The target is a fimbrial-type adhesion domain-containing protein from Burkholderia.

Target sequence: MIALGMCATHAFADTTAGDGTLTFKGSVNAQTCQVSDADKTKTVTLPTVQAQTLNAAGDTSGQQYFAIHVTGCDHGADAAKKVATSFSSQYFDPNTGTLTSTSAGAQNVNVQLLNGDYSVIKVGDGSSSTPIAIDDGGSATMPFYAQYYATGAAGKGDVNANATFTLTYQ

Starting minibinder: MKELSRKRVTDEDGKEMEVIVRENKNGEYLPNFEDLTSSPIKLSSEEYDLLMGHPEIVLKKLKEYPDEITLEELRKVIEKLKKELQ

The two are predicted to dock like this:
Amino acid sequence: MIALGMCATHAFADTTAGDGTLTFKGSVNAQTCQVSDADKTKTVTLPTVQAQTLNAAGDTSGQQYFAIHVTGCDHGADAAKKVATSFSSQYFDPNTGTLTSTSAGAQNVNVQLLNGDYSVIKVGDGSSSTPIAIDDGGSATMPFYAQYYATGAAGKGDVNANATFTLTYQ
Amino acid sequence: MKELSRKRVTDEDGKEMEVIVRENKNGEYLPNFEDLTSSPIKLSSEEYDLLMGHPEIVLKKLKEYPDEITLEELRKVIEKLKKELQ
Repeated sequence: MIALGMCATHAFADTTAGDGTLTFKGSVNAQTCQVSDADKTKTVTLPTVQAQTLNAAGDTSGQQYFAIHVTGCDHGADAAKKVATSFSSQYFDPNTGTLTSTSAGAQNVNVQLLNGDYSVIKVGDGSSSTPIAIDDGGSATMPFYAQYYATGAAGKGDVNANATFTLTYQ
Repeated sequence: MKELSRKRVTDEDGKEMEVIVRENKNGEYLPNFEDLTSSPIKLSSEEYDLLMGHPEIVLKKLKEYPDEITLEELRKVIEKLKKELQ
């Protein structure tokens, strides 16, 4: 079966129709904030809590403030205006985004990270923390909390967790 | 979460922020800062950490002030906080 005369119509349609346009949008950011030396290696000590405050999955206790301070940010007209942190860890629970303990201590207790407005930071999903405005002097303080997060009735013992971080800009 | 205090802070350049203290379900006081202008008020790392690290004292001191305060007044609260911690 041969499509008579329709081949030219199909060729004409193929040569003029069906083409698409892709637009690639992006930017190269000149921002180069520096993490303050004190925050490059930081230990955050959570308060000791009683296991009864962590009695069921989803319970939280022991909120502890910490910050990452940055200086030396560009603050000209074309520079990024806000900075945030992306947290990573080899040891995290992907269902909750919480850091798992690296010690053989307390059972059923992870460490949860929060933004300064108490919204949850999920480790492992690639997201950044709440952005913080860079001041006129090229500095910012990114506030956070850490807290215990129960995955079940907590056992006794130590809880130790680790994260690394990188800065992100907006 | 229960909001216990909200103070609007204005500096000499007209930059504004809010200092907010809330209480969570465990009875812990939690401060927060919200910028109201695109250019933030400049606080030192020390000033920020003092306010964020001592919410009960901050709440107590800020209750002595009206809802709208200057940055200079906020810094007086920080000075009182420093002295109380010594």

All structures and binding outcomes here are computed predictions, and none has been measured in an experiment.

## Trial 1: N24L/L30F/D49M

On the binder's strands, N24 hydrogen-bonds to target Q63, and L30 rests against target Q63, Y118 and Y145. In its first helix, D49 hydrogen-bonds to target Y65 and H69. What does N24L/L30F/D49M do?

It is strongly disfavored by the calculation, which finds no reliable placement for the binder. Leucine and methionine cannot replace those hydrogen bonds, and phenylalanine adds bulk, so any of the three could be responsible.

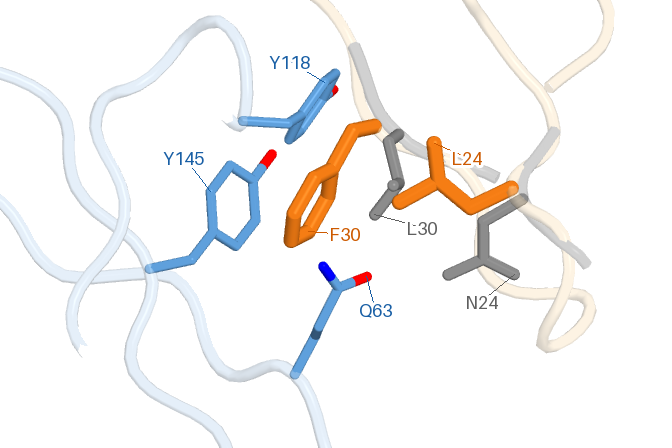
L30F and N24L overlaid on the earlier pose, with old side chains gray, new ones orange, and target Q63, Y118 and Y145 blue. In every panel, a dashed line is a polar contact in that particular model; the discussion ignores those that don't recur across predictions.

## Trial 2: K15Y/N32E/D35V

Binder K15 forms a salt bridge with target D136, while on the third strand N32 touches target D117 and D35 grazes target A133. How does K15Y/N32E/D35V fare?

It underperforms in silico, leaving the binding mode uncertain. Losing the salt bridge may matter, as may placing a negative glutamate beside target D117.

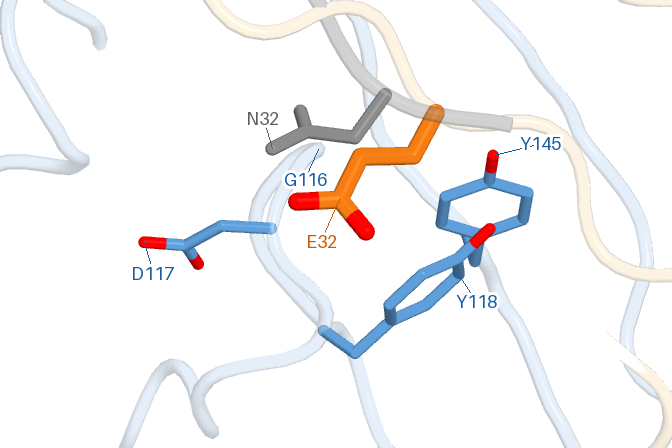
N32E with target G116, D117, Y118 and Y145.

## Trial 3: K15L/L30Q/D49N

What if K15L/L30Q/D49N removes the charge facing target D136, makes the side chain against target Y118 and Y145 polar, and neutralizes the partner of target Y65 and H69?

The combination is predicted to be very harmful, and no dependable complex emerges. Asparagine can still hydrogen-bond, so the charge of D49 might matter, but the other mutations prevent a firm conclusion.

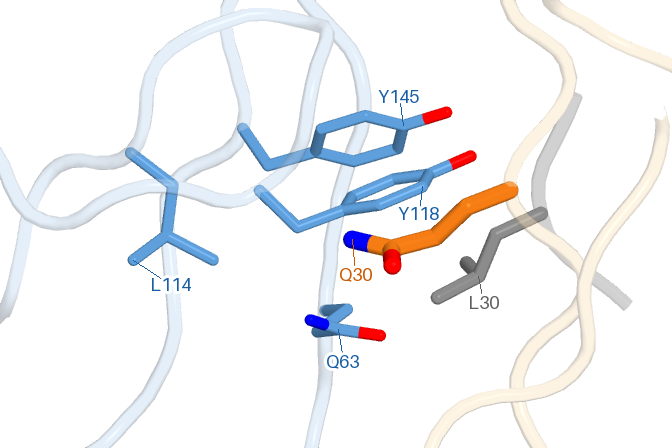
L30Q overlaid on the earlier pose, near target Q63, L114, Y118 and Y145.

## Trial 4: D49L

Binder D49 lies against target Y65 and hydrogen-bonds to both it and H69. What happens with D49L alone?

The calculation strongly disfavors it and cannot settle where the binder sits. Leucine has a similar branched shape but no oxygens to accept hydrogen bonds, which suggests that this site depends on aspartate's polar chemistry.

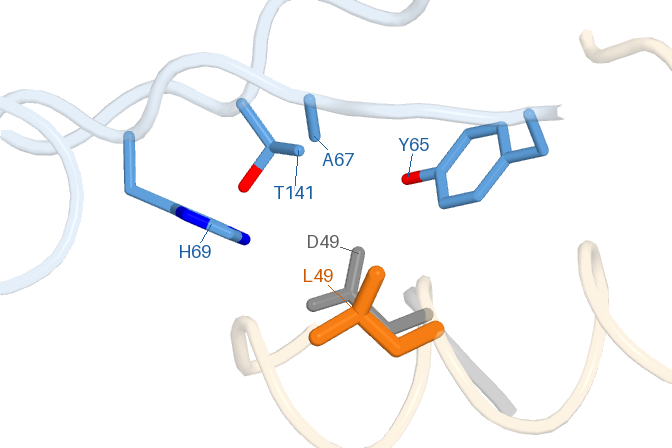
D49L overlaid on the earlier pose, near target Y65, A67, H69 and T141.

## Trial 5: D35P/S45G/M52I

In the binder's first helix, S45 touches target H69 and M52 lies against target Y65 and P143. Strand residue D35 skims target A133. Where does D35P/S45G/M52I lead?

It underperforms badly in silico, with no trustworthy pose. Proline can disrupt a strand, glycine can loosen a helix, and isoleucine lacks methionine's reach, but these possible causes cannot be separated.

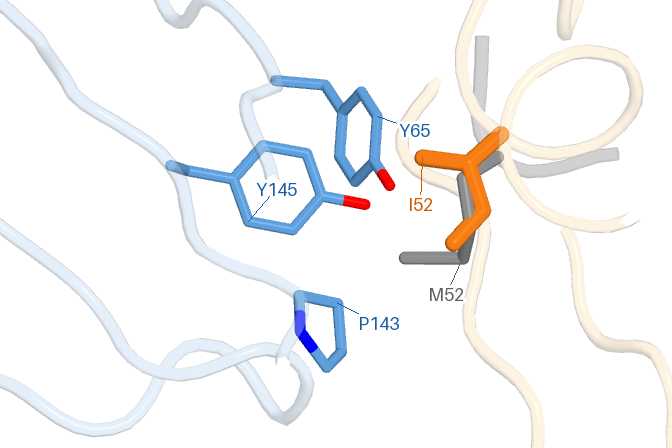
M52I with target Y65, P143 and Y145.

## Trial 6: E28T

E28, on the binder's third strand, only brushes target loop residues G62 and Q63. Does the shorter, uncharged side chain of E28T matter?

It is predicted to be harmless but brings no gain, so the starting sequence remains the working design. T28 grazes target Q63. Binder N24 loses its hydrogen bond to Q63, and L30 its packing against target Q63 and Y145, so these contacts appear dispensable here.

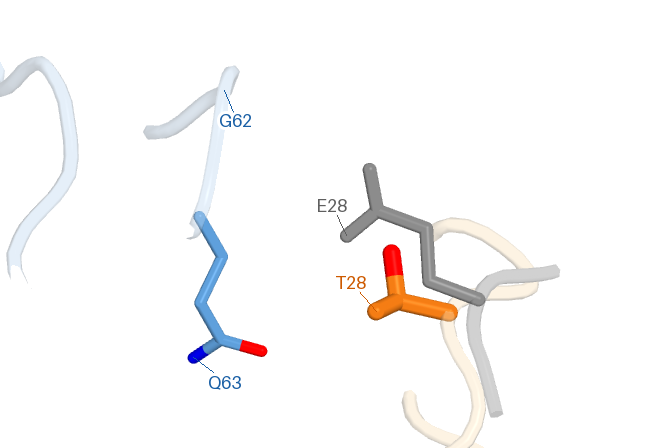
E28T with target G62 and Q63.

## Trial 7: L30K/K42S/D49A

Binder L30 meets target Y118 and Y145, loop residue K42 touches target D135, and D49 bonds to target Y65 and H69. What should we expect of L30K/K42S/D49A?

It is strongly disfavored by the calculation, and the pose becomes uncertain. Alanine cannot make aspartate's hydrogen bonds, echoing D49L, although adding a charge at 30 or removing one at 42 may contribute.

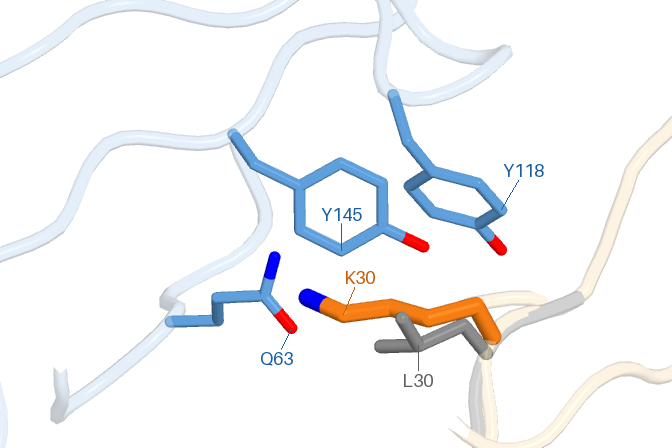
L30K overlaid on the earlier pose, near target Q63, Y118 and Y145.

## Trial 8: M52D

Binder M52 reaches from the helix to the rings of target Y65 and P143. How does that patch receive M52D?

The mutation is predicted to be very harmful, leaving no convincing arrangement of the two proteins. A short, charged side chain probably covers those rings poorly and is costly to pull out of water.

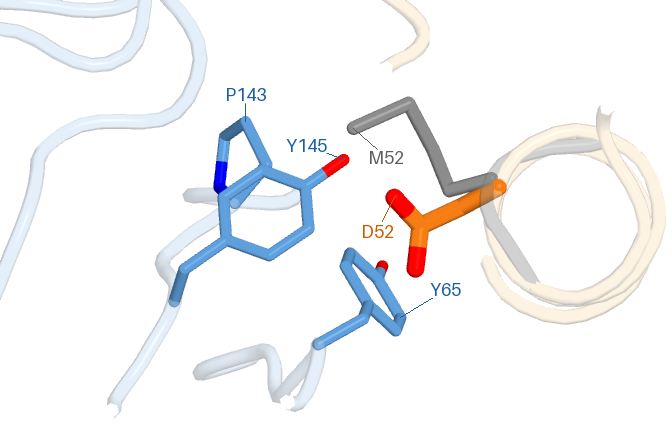
M52D overlaid on the earlier pose, near target Y65, P143 and Y145.

## Trial 9: E28R/Y48A/D49E

Binder E28 skims target G62 and Q63, helix residue Y48 leans on target T141 and P143, and D49 engages target Y65 and H69. What comes of E28R/Y48A/D49E?

It underperforms in silico and cannot be placed with confidence. Keeping a negative charge at 49 is not enough in this combination. Glutamate's extra length, the missing ring at 48 or the reversed charge at 28 could each be a cause.

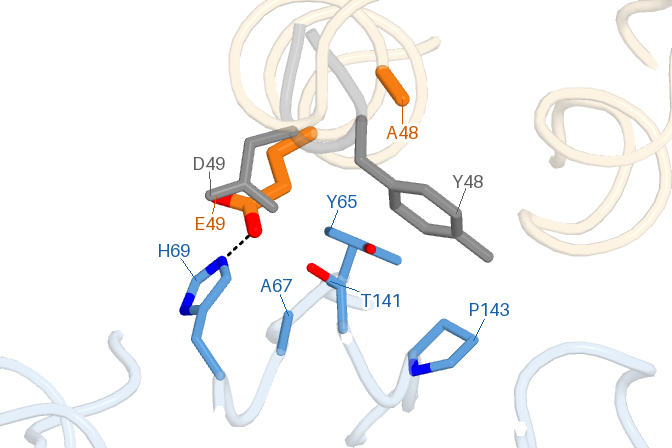
D49E and Y48A with target Y65, H69, T141 and P143.

## Trial 10: Y48I

Suppose Y48I swaps the binder's ring against target T141 and P143 for a smaller, branched hydrocarbon. Which way does the prediction move?

It hardly moves, and the mutation is not kept. I48 retains the contact with target T141 but not P143, suggesting that a compact nonpolar group can serve here.

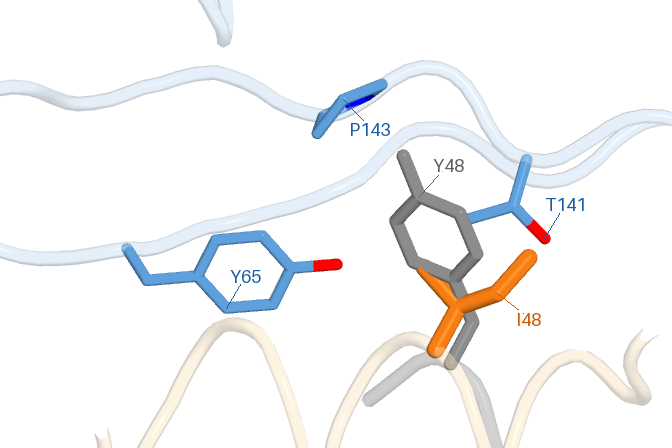
Y48I with target Y65, T141 and P143.

## Trial 11: M52R

Binder M52 lies on target Y65 and P143. What about M52R, which offers another long, flexible side chain, now positively charged?

It is disfavored by the calculation, with no well-defined complex. Since both charges have now underperformed at 52, the patch seems to prefer an uncharged partner.

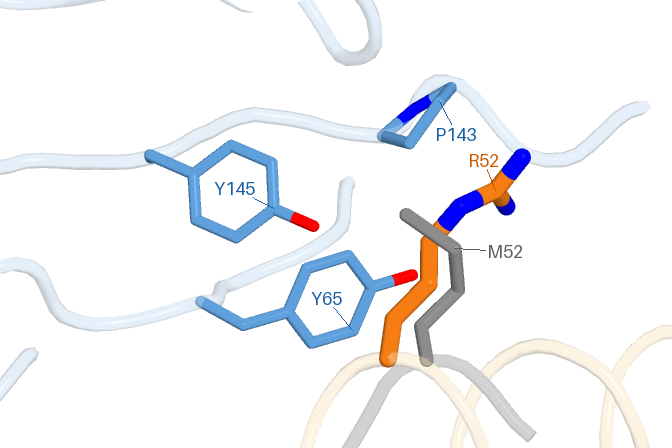
M52R with target Y65, P143 and Y145.

## Trial 12: F33M/S44T/M52Y

Binder F33, in a strand, and S44, in a loop, have no consistent contact with the target, whereas M52 touches target Y65 and P143. How does F33M/S44T/M52Y compare?

It outperforms in silico and becomes the working design. Y52 contacts target Y65, P143 and also Y145, while binder Y48 loses touch with P143. M33 and T44 still make no lasting contact. An aromatic ring among the target's rings is a plausible explanation, though M52Y is not tested alone.

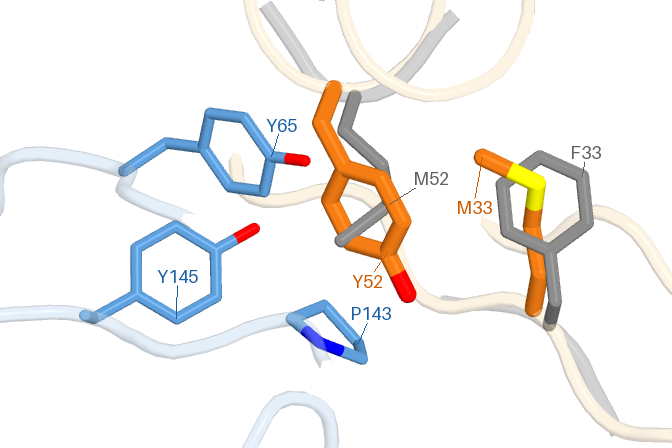
M52Y and F33M with target Y65, P143 and Y145.

## Trial 13: P31L

In the working design, P31 on the third strand makes backbone hydrogen bonds with target Y118 and Y145. What follows from P31L?

It is favored by the calculation and carried forward. L31 keeps the same backbone partners. Elsewhere, binder D49 gains packing against target H69, and binder S39 loses its hydrogen bond to target D136. The contacts offer no clear explanation, but removing proline's constraint may let the strand settle better.

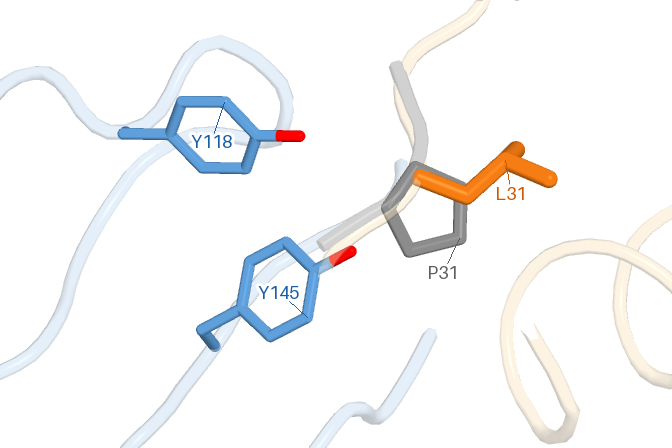
P31L with target Y118 and Y145.

## Trial 14: N32R

Next along the strand, binder N32 touches target D117 and Y118. What happens when N32R brings a positive charge near that aspartate?

It is predicted to be harmful and is dropped. R32 touches target D117 without forming a salt bridge and no longer packs against Y118. A compact fit to this loop may count for more than opposite charges.

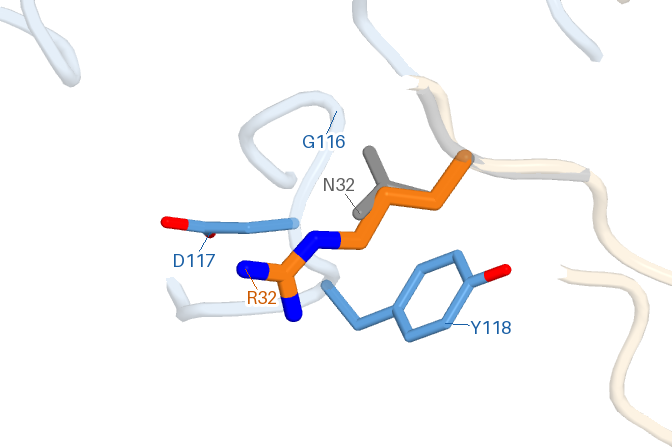
N32R with target G116, D117 and Y118.

## Trial 15: L30M

Binder L30 nestles among target Q63, Y118 and Y145, with a backbone hydrogen bond to Y118. Does L30M change the picture?

It is predicted to be harmless, with no advantage, so leucine stays. M30 preserves all these contacts, probably because methionine is similarly sized and nonpolar.

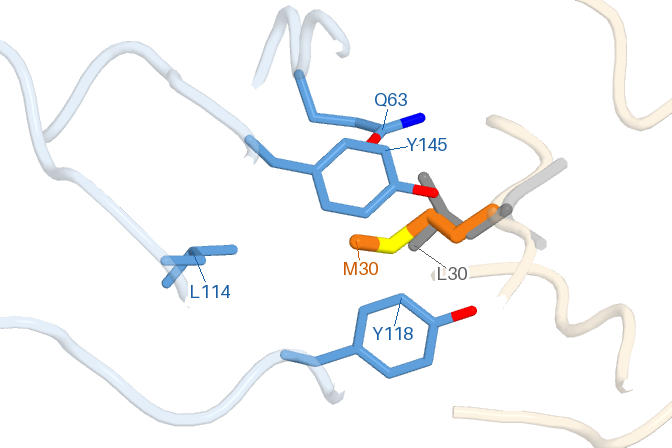
L30M with target Q63, L114, Y118 and Y145.

## Trial 16: Y48I

Binder Y48 now rests only on target T141. What does Y48I do in this setting?

It is predicted to be helpful and joins the working design. I48 holds the T141 contact, while binder P40 and S45 lose their packing against target D135 and H69, respectively. The contacts do not explain the gain. Perhaps the swap, neutral earlier, costs less now that position 48 has no contact with target P143 to lose.

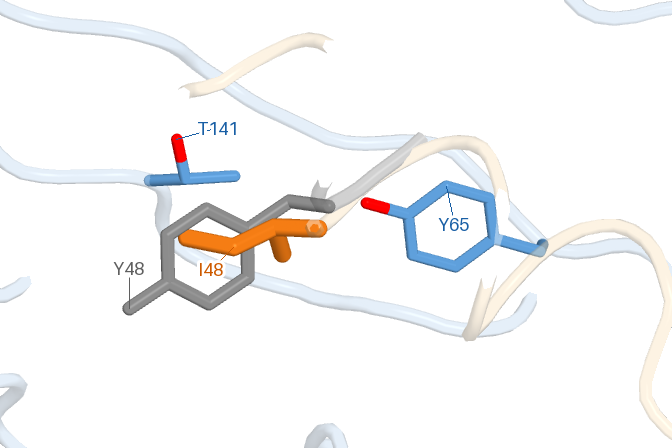
Y48I with target Y65 and T141.

## Trial 17: L30N

Binder L30 still sits against target Q63, Y118 and Y145. How does the small polar amide of L30N fare there?

It performs about equally in silico and is not adopted. N30 touches both tyrosines, but binder positions 30 to 32 lose their backbone hydrogen bonds to target Y118, and binder R22 loses its contact there. Target Q63 gains packing from binder E28 and a backbone hydrogen bond with Y29, which may compensate.

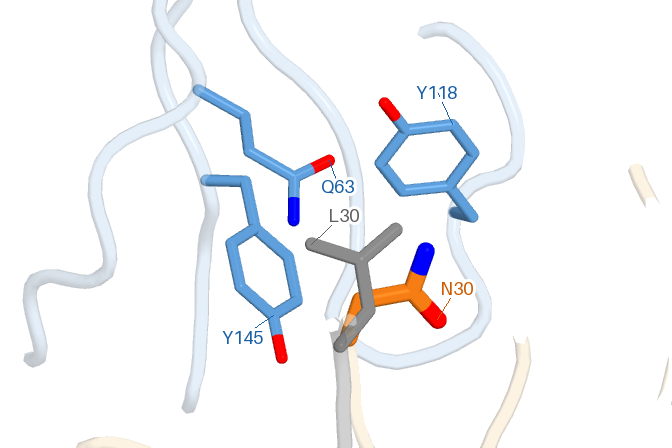
L30N with target Q63, Y118 and Y145.

## Trial 18: I20L/E28R/L31N

Binder I20, on the second strand, grazes target Y118. E28 now hydrogen-bonds to the backbone of target G62, and L31 has backbone bonds to target Y118 and Y145. What results from I20L/E28R/L31N?

It is strongly disfavored by the calculation, with no reliable pose, and is discarded. Arginine cannot accept a hydrogen bond as glutamate can, and asparagine may suit the strand poorly, but no mutation is isolated.

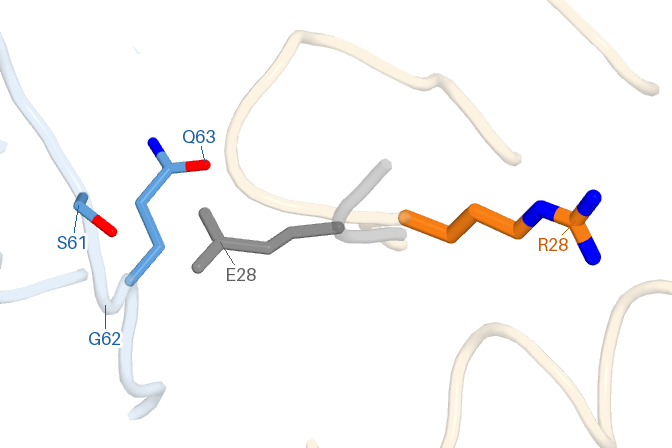
E28R overlaid on the earlier pose, near target S61, G62 and Q63.

## What this target wants

The best design carries P31L/F33M/S44T/Y48I/M52Y. It far outperforms the start in silico and has a confidently predicted interface.

Final sequence: MKELSRKRVTDEDGKEMEVIVRENKNGEYLLNMEDLTSSPIKLTSEEIDLLYGHPEIVLKKLKEYPDEITLEELRKVIEKLKKELQ

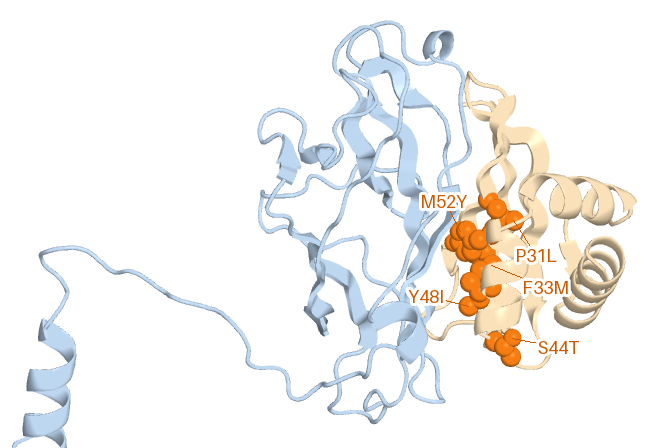
The final complex, with the target pale blue, the binder pale orange and side chains that differ from the start as orange spheres.

On the binder's first helix, the predictions favor aspartate at 49, hydrogen-bonded to target Y65 and H69. Every variant replacing it underperforms, though only leucine is tested alone. They also favor a large, uncharged residue at 52 against target Y65 and P143. With tyrosine there, in the later background, isoleucine is preferred at 48 against target T141.

On the binder's third strand, they favor backbone hydrogen bonds to target Y118 and Y145, leucine over proline at 31, and asparagine over arginine at 32. Position 30 is more tolerant, accepting leucine, methionine or asparagine. The changes they most clearly warn against are a charge at 52 and a nonpolar replacement for D49.